The surface this nanobody covers lies on a bacterial response regulatory domain-containing protein, where a helix with exposed nonpolar side chains runs beside a strand bordered by charged residues. All structures and binding effects described here are computed rather than measured, and may be mistaken.

Target sequence: MKKVLVIEDELNLCKSIEEILSAEGYTVVTASDGEEGLRLAVSETPDLVLLDLILPKKDGFSVLKELRENEATSKIPVIVLSNLGEMEDVGRVLELGANRYLVKTDYKLAEVVEKVKETLNKK

Starting binder sequence: EVQLLESGGGLVQPGGSLRLSCAASGFTFSSYPMSWVRQAPGKGPEWVSGIGAKSGKTYYADSVKGRFTISRDNSKNTLYLQMNSLRAEDTAVYYCARYIEDGIDWWVDYRGQGTLVTVSS

Predicted starting complex, target first:
Amino acid sequence: MKKVLVIEDELNLCKSIEEILSAEGYTVVTASDGEEGLRLAVSETPDLVLLDLILPKKDGFSVLKELRENEATSKIPVIVLSNLGEMEDVGRVLELGANRYLVKTDYKLAEVVEKVKETLNKK
Amino acid sequence: EVQLLESGGGLVQPGGSLRLSCAASGFTFSSYPMSWVRQAPGKGPEWVSGIGAKSGKTYYADSVKGRFTISRDNSKNTLYLQMNSLRAEDTAVYYCARYIEDGIDWWVDYRGQGTLVTVSS
């Protein structure tokens, strides 16, 4: 069973993502801030991290950097979700080691699930 | 087969200038956003600059704004980085990268082999 860690501080969005991924048969672990996200990435050993950039306590850029610097988590695929759509933000995140950058919209949850499936199936 | 080949690196003194080129082949160059990325010895990759496919809009990391200029010549399938007022901290291997934008989804799918820039007295 594939395990997805969702690091998202917006409660309604986080629950929506969790519900859709669970319906697809994934085990879902959620974190509401970057510090919790990093801890769970180590303790839960997820198969994929879905990461928001704007987070309390530790922002998503810092989370991504630390995930890549830690040998225990350095190879876990990371998909970033962000309202930020400028190429500067996209480039910065992709070069920090994210596998995909998804620009958030009002009705993209099915697309998010599809990208999670695509990324996990490439293994 | 997609290929990206960087050139133009070398040794230059602080305050000097250098122009990097990235020759692209195997794809419709004009259709893809492109970036320059650098990696200093012992450090992780750092995004330096990007240029859009359609808009031609240019983007720069704060560390290089005002000193570096990205451009592209679609008739020659070549990406450029003009680097002025070089500093020791600009020393790195410089790579060009092809970006994919598919709807909401962005990723990097190709990166060249790089060209070394050394800024030293």

Numbering runs sequentially along each chain, without an antibody scheme. The binder's framework and CDR loops meet the target from E86 to E95, while CDR3 also pairs with the backbone of target Y101 and V103. Each mutant is made from, and compared with, the working design, meaning the best so far.

Binder I104, in CDR3, touches target L102, V103, K108 and E111. Might I104F be expected to bind more poorly?

No; it is predicted to bind better, and becomes the working design. The phenylalanine keeps the backbone hydrogen bond to target V103 and trades contact with K108 for Y107, while binder D105 stops packing against target R100. The larger ring probably fills this partly nonpolar patch better.

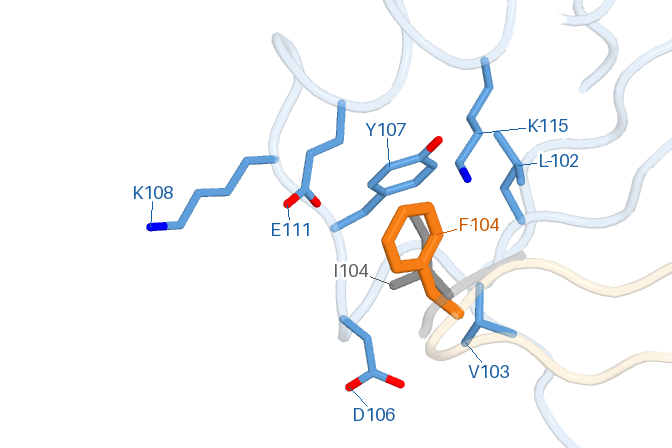
I104F near target L102, V103 and Y107, with the old side chain gray, the new one orange and target residues blue. Here and below, any dashes link polar atoms that lie close in one sampled model; the description keeps to bonds found in a majority of the models.

Binder G52, in CDR2, grazes target M87, and binder V108, in CDR3, rests on target L94. Does G52Y+V108I show enhanced predicted affinity?

No, comparable, so the working design stands. The tyrosine lies against target M87 and hydrogen-bonds to its backbone, and the isoleucine adds target E95. Binder K57 loses its salt bridge to target E86, however, which may cancel the gains.

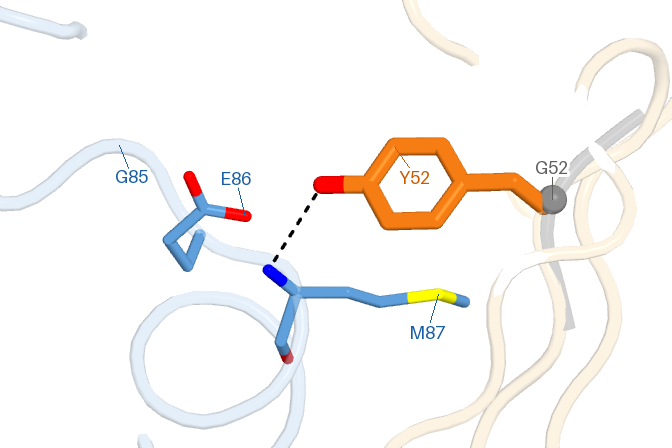
G52Y beside target G85, E86 and M87.

Binder G50, in CDR2, only brushes target M87, while binder F104 occupies the patch around target L102 and Y107. Is G50Y+F104Y a help, a hindrance, or neither?

A large predicted hindrance, and it is dropped. No reliable bound arrangement emerges. There may be no room for a ring at position 50, or the added hydroxyl at 104 may be poorly accommodated.

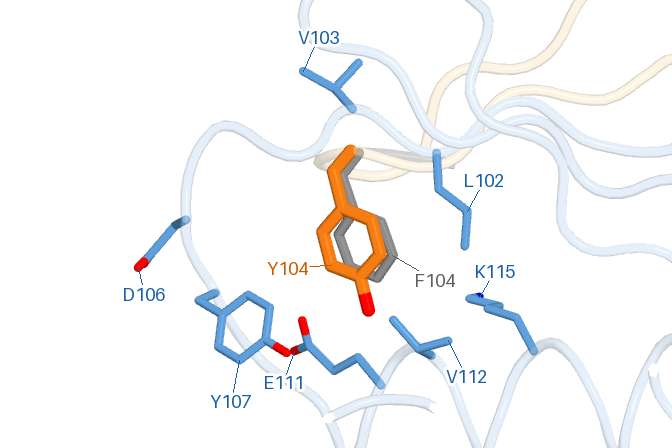
F104Y among target L102, V103, Y107 and E111.

Binder W107, in CDR3, leans on target R100. Might W107N weaken binding?

Yes, much poorer binding is expected, and tryptophan stays. The mutant cannot be placed with confidence. A broad aromatic face suits arginine's flat, charged group, and the small amide probably cannot replace it.

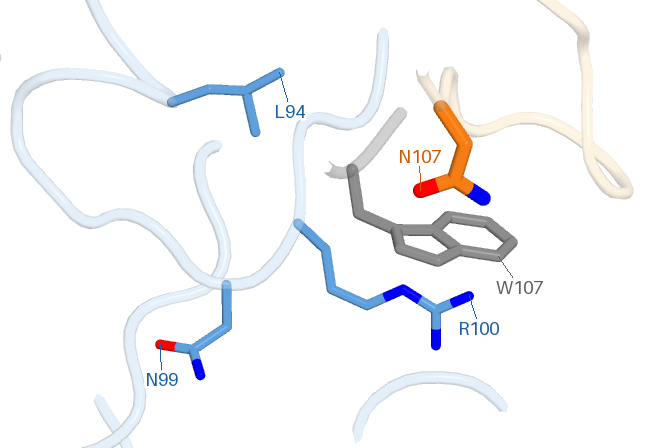
W107N near target L94, N99 and R100.

Binder D105, in CDR3, forms salt bridges with target R100 and K115, touches L102 and sits near the like-charged E118. Does D105T improve on the working design's affinity?

No, predicted affinity is greatly diminished, and aspartate stays. With no dependable complex, contacts cannot explain the result. Lost charge is one possibility; another is that threonine, which branches next to the backbone, fits this spot badly.

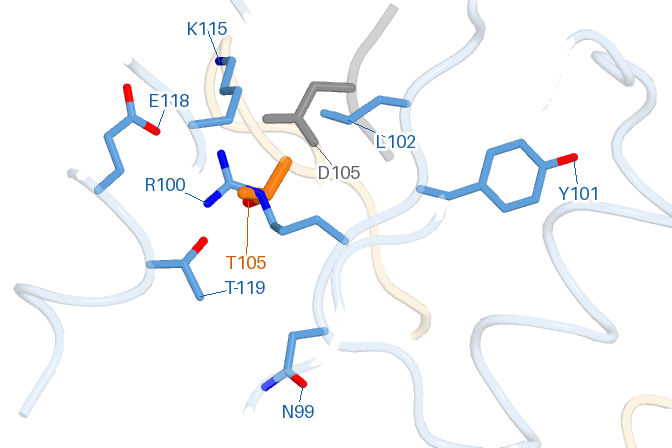
D105T laid onto the earlier design's pose, near target R100, L102, K115 and E118.

Binder P33, in CDR1, sits against target M87. What is the verdict on P33Y: help, hindrance, or neither?

A severe hindrance in the prediction, so proline remains. The binding geometry becomes uncertain. Tyrosine could crowd the target methionine, or the loop could miss proline's rigidity.

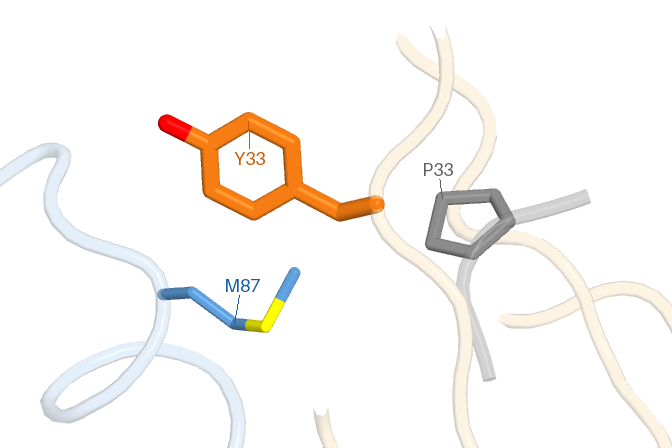
P33Y beside target M87.

With binder P33 on target M87 and binder F104 against target L102, Y107 and E111, might P33L+F104E bind more poorly?

Yes, far poorer binding is expected, and neither substitution is kept. No convincing complex forms. Glutamate would bring a negative charge to nonpolar residues and to target E111, though losing the proline could matter too.

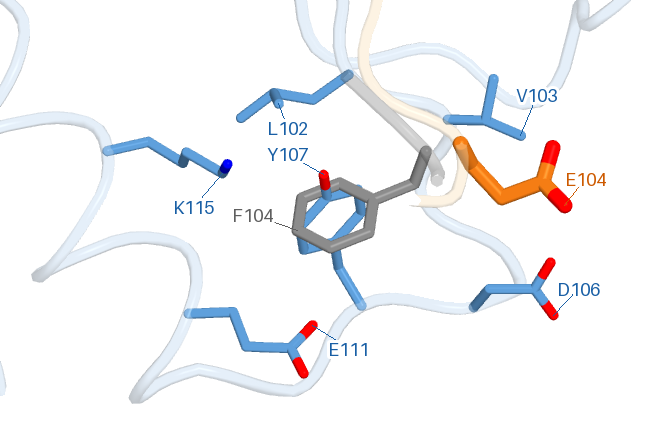
F104E among target L102, Y107, E111 and K115.

Binder G52 hardly reaches target M87, and binder D105 pairs with target R100 and K115. Does G52N+D105E enhance affinity?

No, computed affinity is comparable, and the working design is unchanged. Asparagine still only skims target M87. Glutamate preserves the salt bridges and adds packing on target R100, so it seems to do much the same job as aspartate.

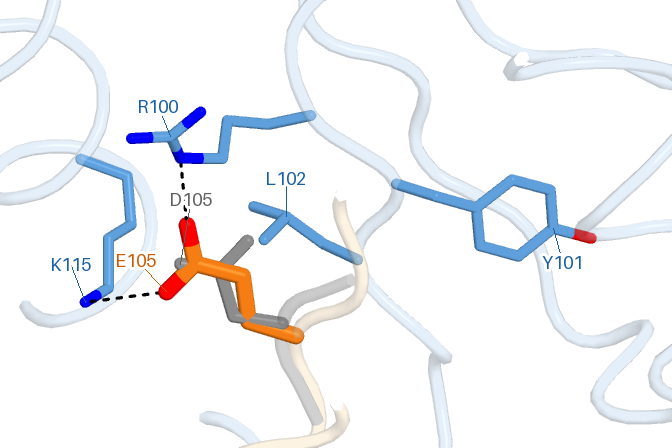
D105E near target R100, L102 and K115.

Binder W106, in CDR3, contacts target V90 and Y101, with a backbone hydrogen bond to the latter. Would W106F help, hinder, or do neither?

It is predicted to hinder greatly, and is discarded. The mutant finds no trustworthy position on the target. Phenylalanine offers the same backbone groups, which suggests that tryptophan's larger ring is needed to seat the loop.

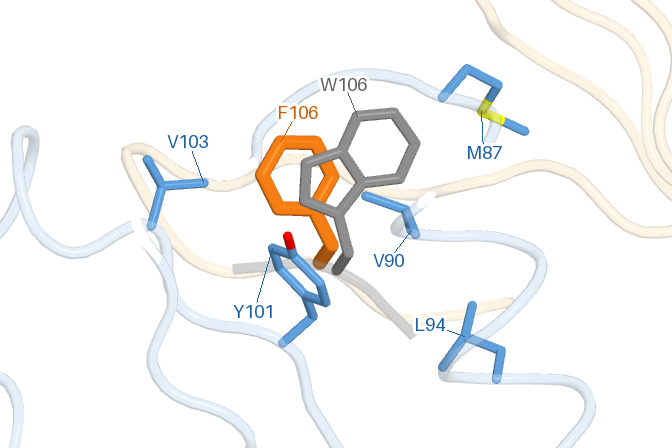
W106F among target M87, V90, L94 and Y101.

Binder G50 and I51, both in CDR2, make only glancing contact with target M87. Might G50L+I51A be expected to bind less well?

Yes, far less well by prediction, and both are left behind. The complex is too uncertain to read. Bulk at position 50 is again a suspect, but shortening I51 could also loosen the nanobody's own core.

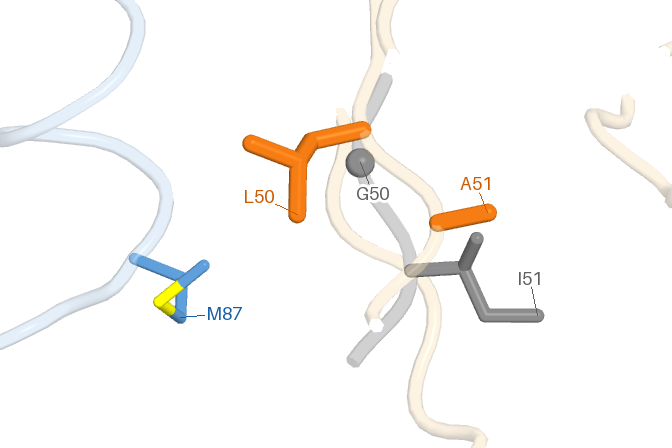
G50L+I51A near target M87.

Binder M34, in CDR1, scarcely meets target M87, whereas binder Y99, in CDR3, lies across target M87, G91 and L94 and hydrogen-bonds to E95. Does M34E+Y99F show enhanced affinity?

No, modelled affinity falls sharply, and the pair is rejected. No bound structure is credible. Phenylalanine lacks the hydroxyl for bonding to target E95, and glutamate may bury a charge inside the binder; either could be responsible.

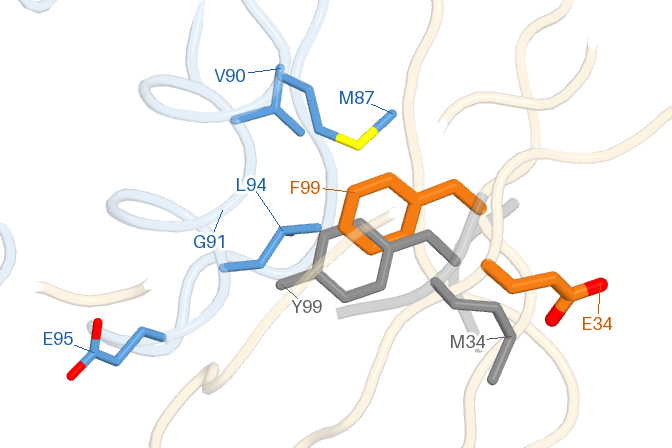
M34E+Y99F near target M87, G91, L94 and E95.

Binder S31, in CDR1, has no lasting target contact, and binder G52 just brushes target M87. Is S31N+G52L a help, a hindrance, or neither?

A predicted help, and this mutant becomes the working design. Leucine packs against target M87, binder P33 gives up that contact, and N31 makes no steady contact. A nonpolar side chain meeting methionine is the likelier explanation, although neither substitution is tested alone.

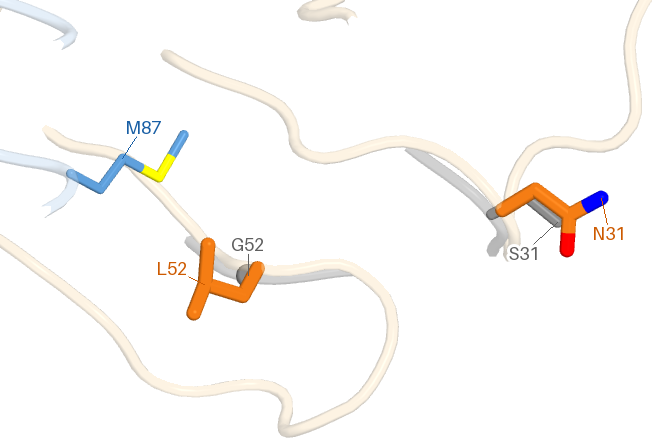
S31N+G52L with target M87.

Binder L52 now rests on target M87, and binder F104 touches target L102, V103, Y107, E111 and K115. Might L52I+F104V bind more poorly?

Yes, poorer binding is expected, so neither carries forward. Isoleucine still meets target M87. Valine keeps the backbone hydrogen bond but packs only against target V103 and K108. That shrunken footprint probably contributes, though the change at 52 may share the blame.

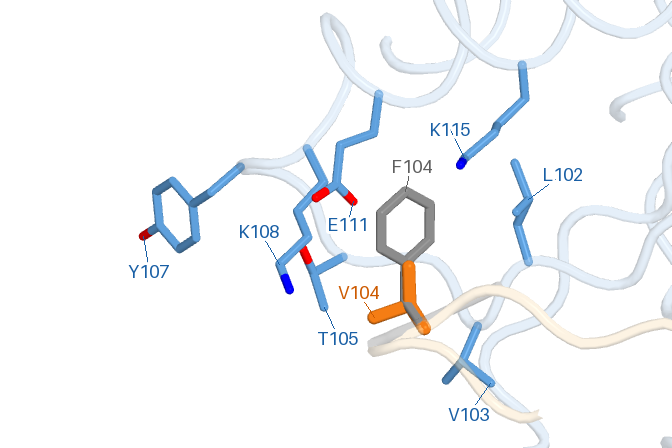
F104V near target L102, V103, Y107 and K108.

Binder Y59, in CDR2, hydrogen-bonds to target E86 and lies along E86, M87 and E88, while binder D105 bridges target R100 and K115. Does Y59F+D105S raise affinity?

No, predicted affinity is diminished, and the working design holds. Phenylalanine loses the hydrogen bond and the target E88 contact, and serine touches only target L102. Binder K57 loses its bridge to target E86, and binder F104 its packing on target V103. In return, binder D102 bridges to target K115 and binder W106 packs against target Y101. The weakened polar network around target E86 may be the cost, but the effects cannot be separated.

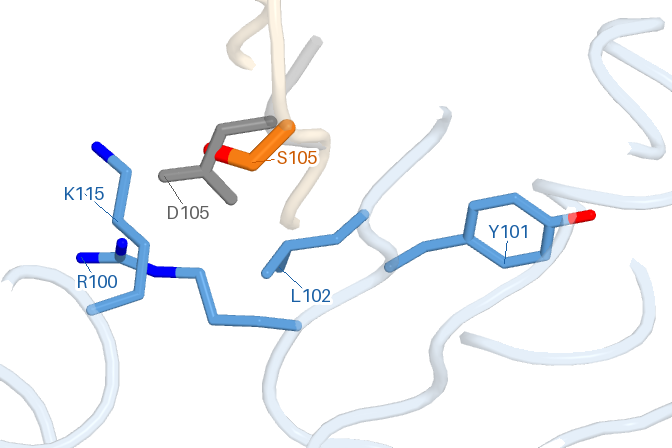
D105S near target R100, Y101, L102 and K115.

Binder D102, in CDR3, has no steady partner on the target. What is the verdict on D102E: help, hindrance, or neither?

Neither, really, as computed, and aspartate stays. The longer acid also finds no lasting contact, which presumably explains the indifference.

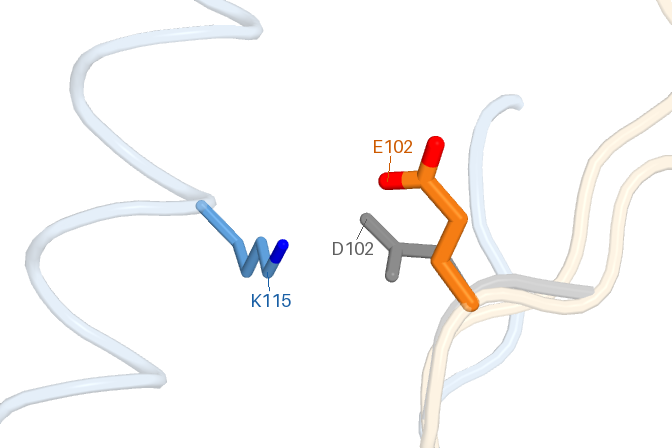
D102E with target K115.

Binder D105 still pairs with target R100 and K115, close to L102 and E118. Might D105A be expected to bind more poorly?

No; predicted binding is similar, and the working design is retained. Alanine touches target L102 and K115 without the salt bridges. Binder D102 picks up a bridge to target K115 and binder W106 packs against target Y101, while binder F104 loses its packing on target V103. This rearrangement, with relief from repulsion by target E118, may compensate. Lost charge alone therefore seems a poor explanation for the threonine and serine mutants.

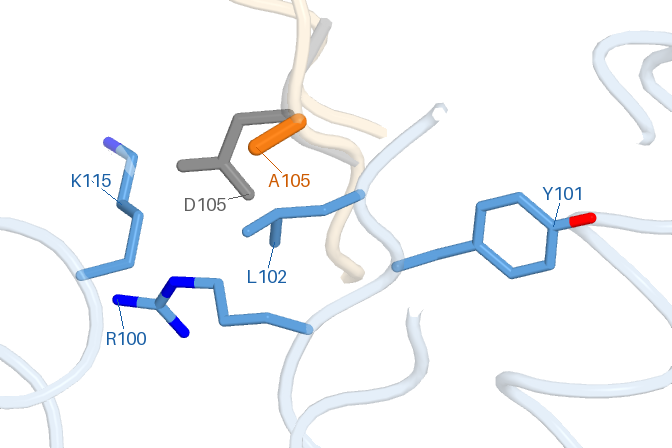
D105A near target R100, Y101, L102 and K115.

The best design overall is S31N+G52L+I104F, which has a confidently modelled interface and is predicted to bind far better than the start.

Final binder sequence: EVQLLESGGGLVQPGGSLRLSCAASGFTFSNYPMSWVRQAPGKGPEWVSGILAKSGKTYYADSVKGRFTISRDNSKNTLYLQMNSLRAEDTAVYYCARYIEDGFDWWVDYRGQGTLVTVSS

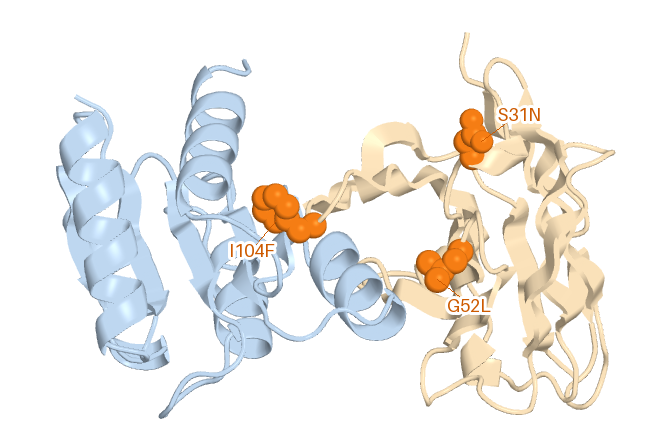
The whole final complex, with the target pale blue, the binder pale orange and the S31N, G52L and I104F side chains as orange spheres.

What does this target want from a binder?

The predictions favor a CDR3 that pairs with the backbone of target Y101 and V103 and carries large aromatic side chains: phenylalanine at 104 for target L102 and Y107, tryptophan at 106 for target M87 and V90, and tryptophan at 107 for target R100. Binder position 105 need not be acidic, since alanine serves about as well.

Along the helix, they favor binder L52 against target M87, seen together with N31, and retaining binder Y59 and Y99, which hydrogen-bond to target E86 and E95. Binder V37, W47 and V108 add packing, while binder K57, K65 and R111 offer positive charges to target E86, E88 and E95.

They disfavor tyrosine at binder position 33, threonine at 105, and the smaller side chains tried at 106 and 107. Bulk at 50 and a small or polar residue at 104 also look best avoided, though that evidence comes only from paired substitutions.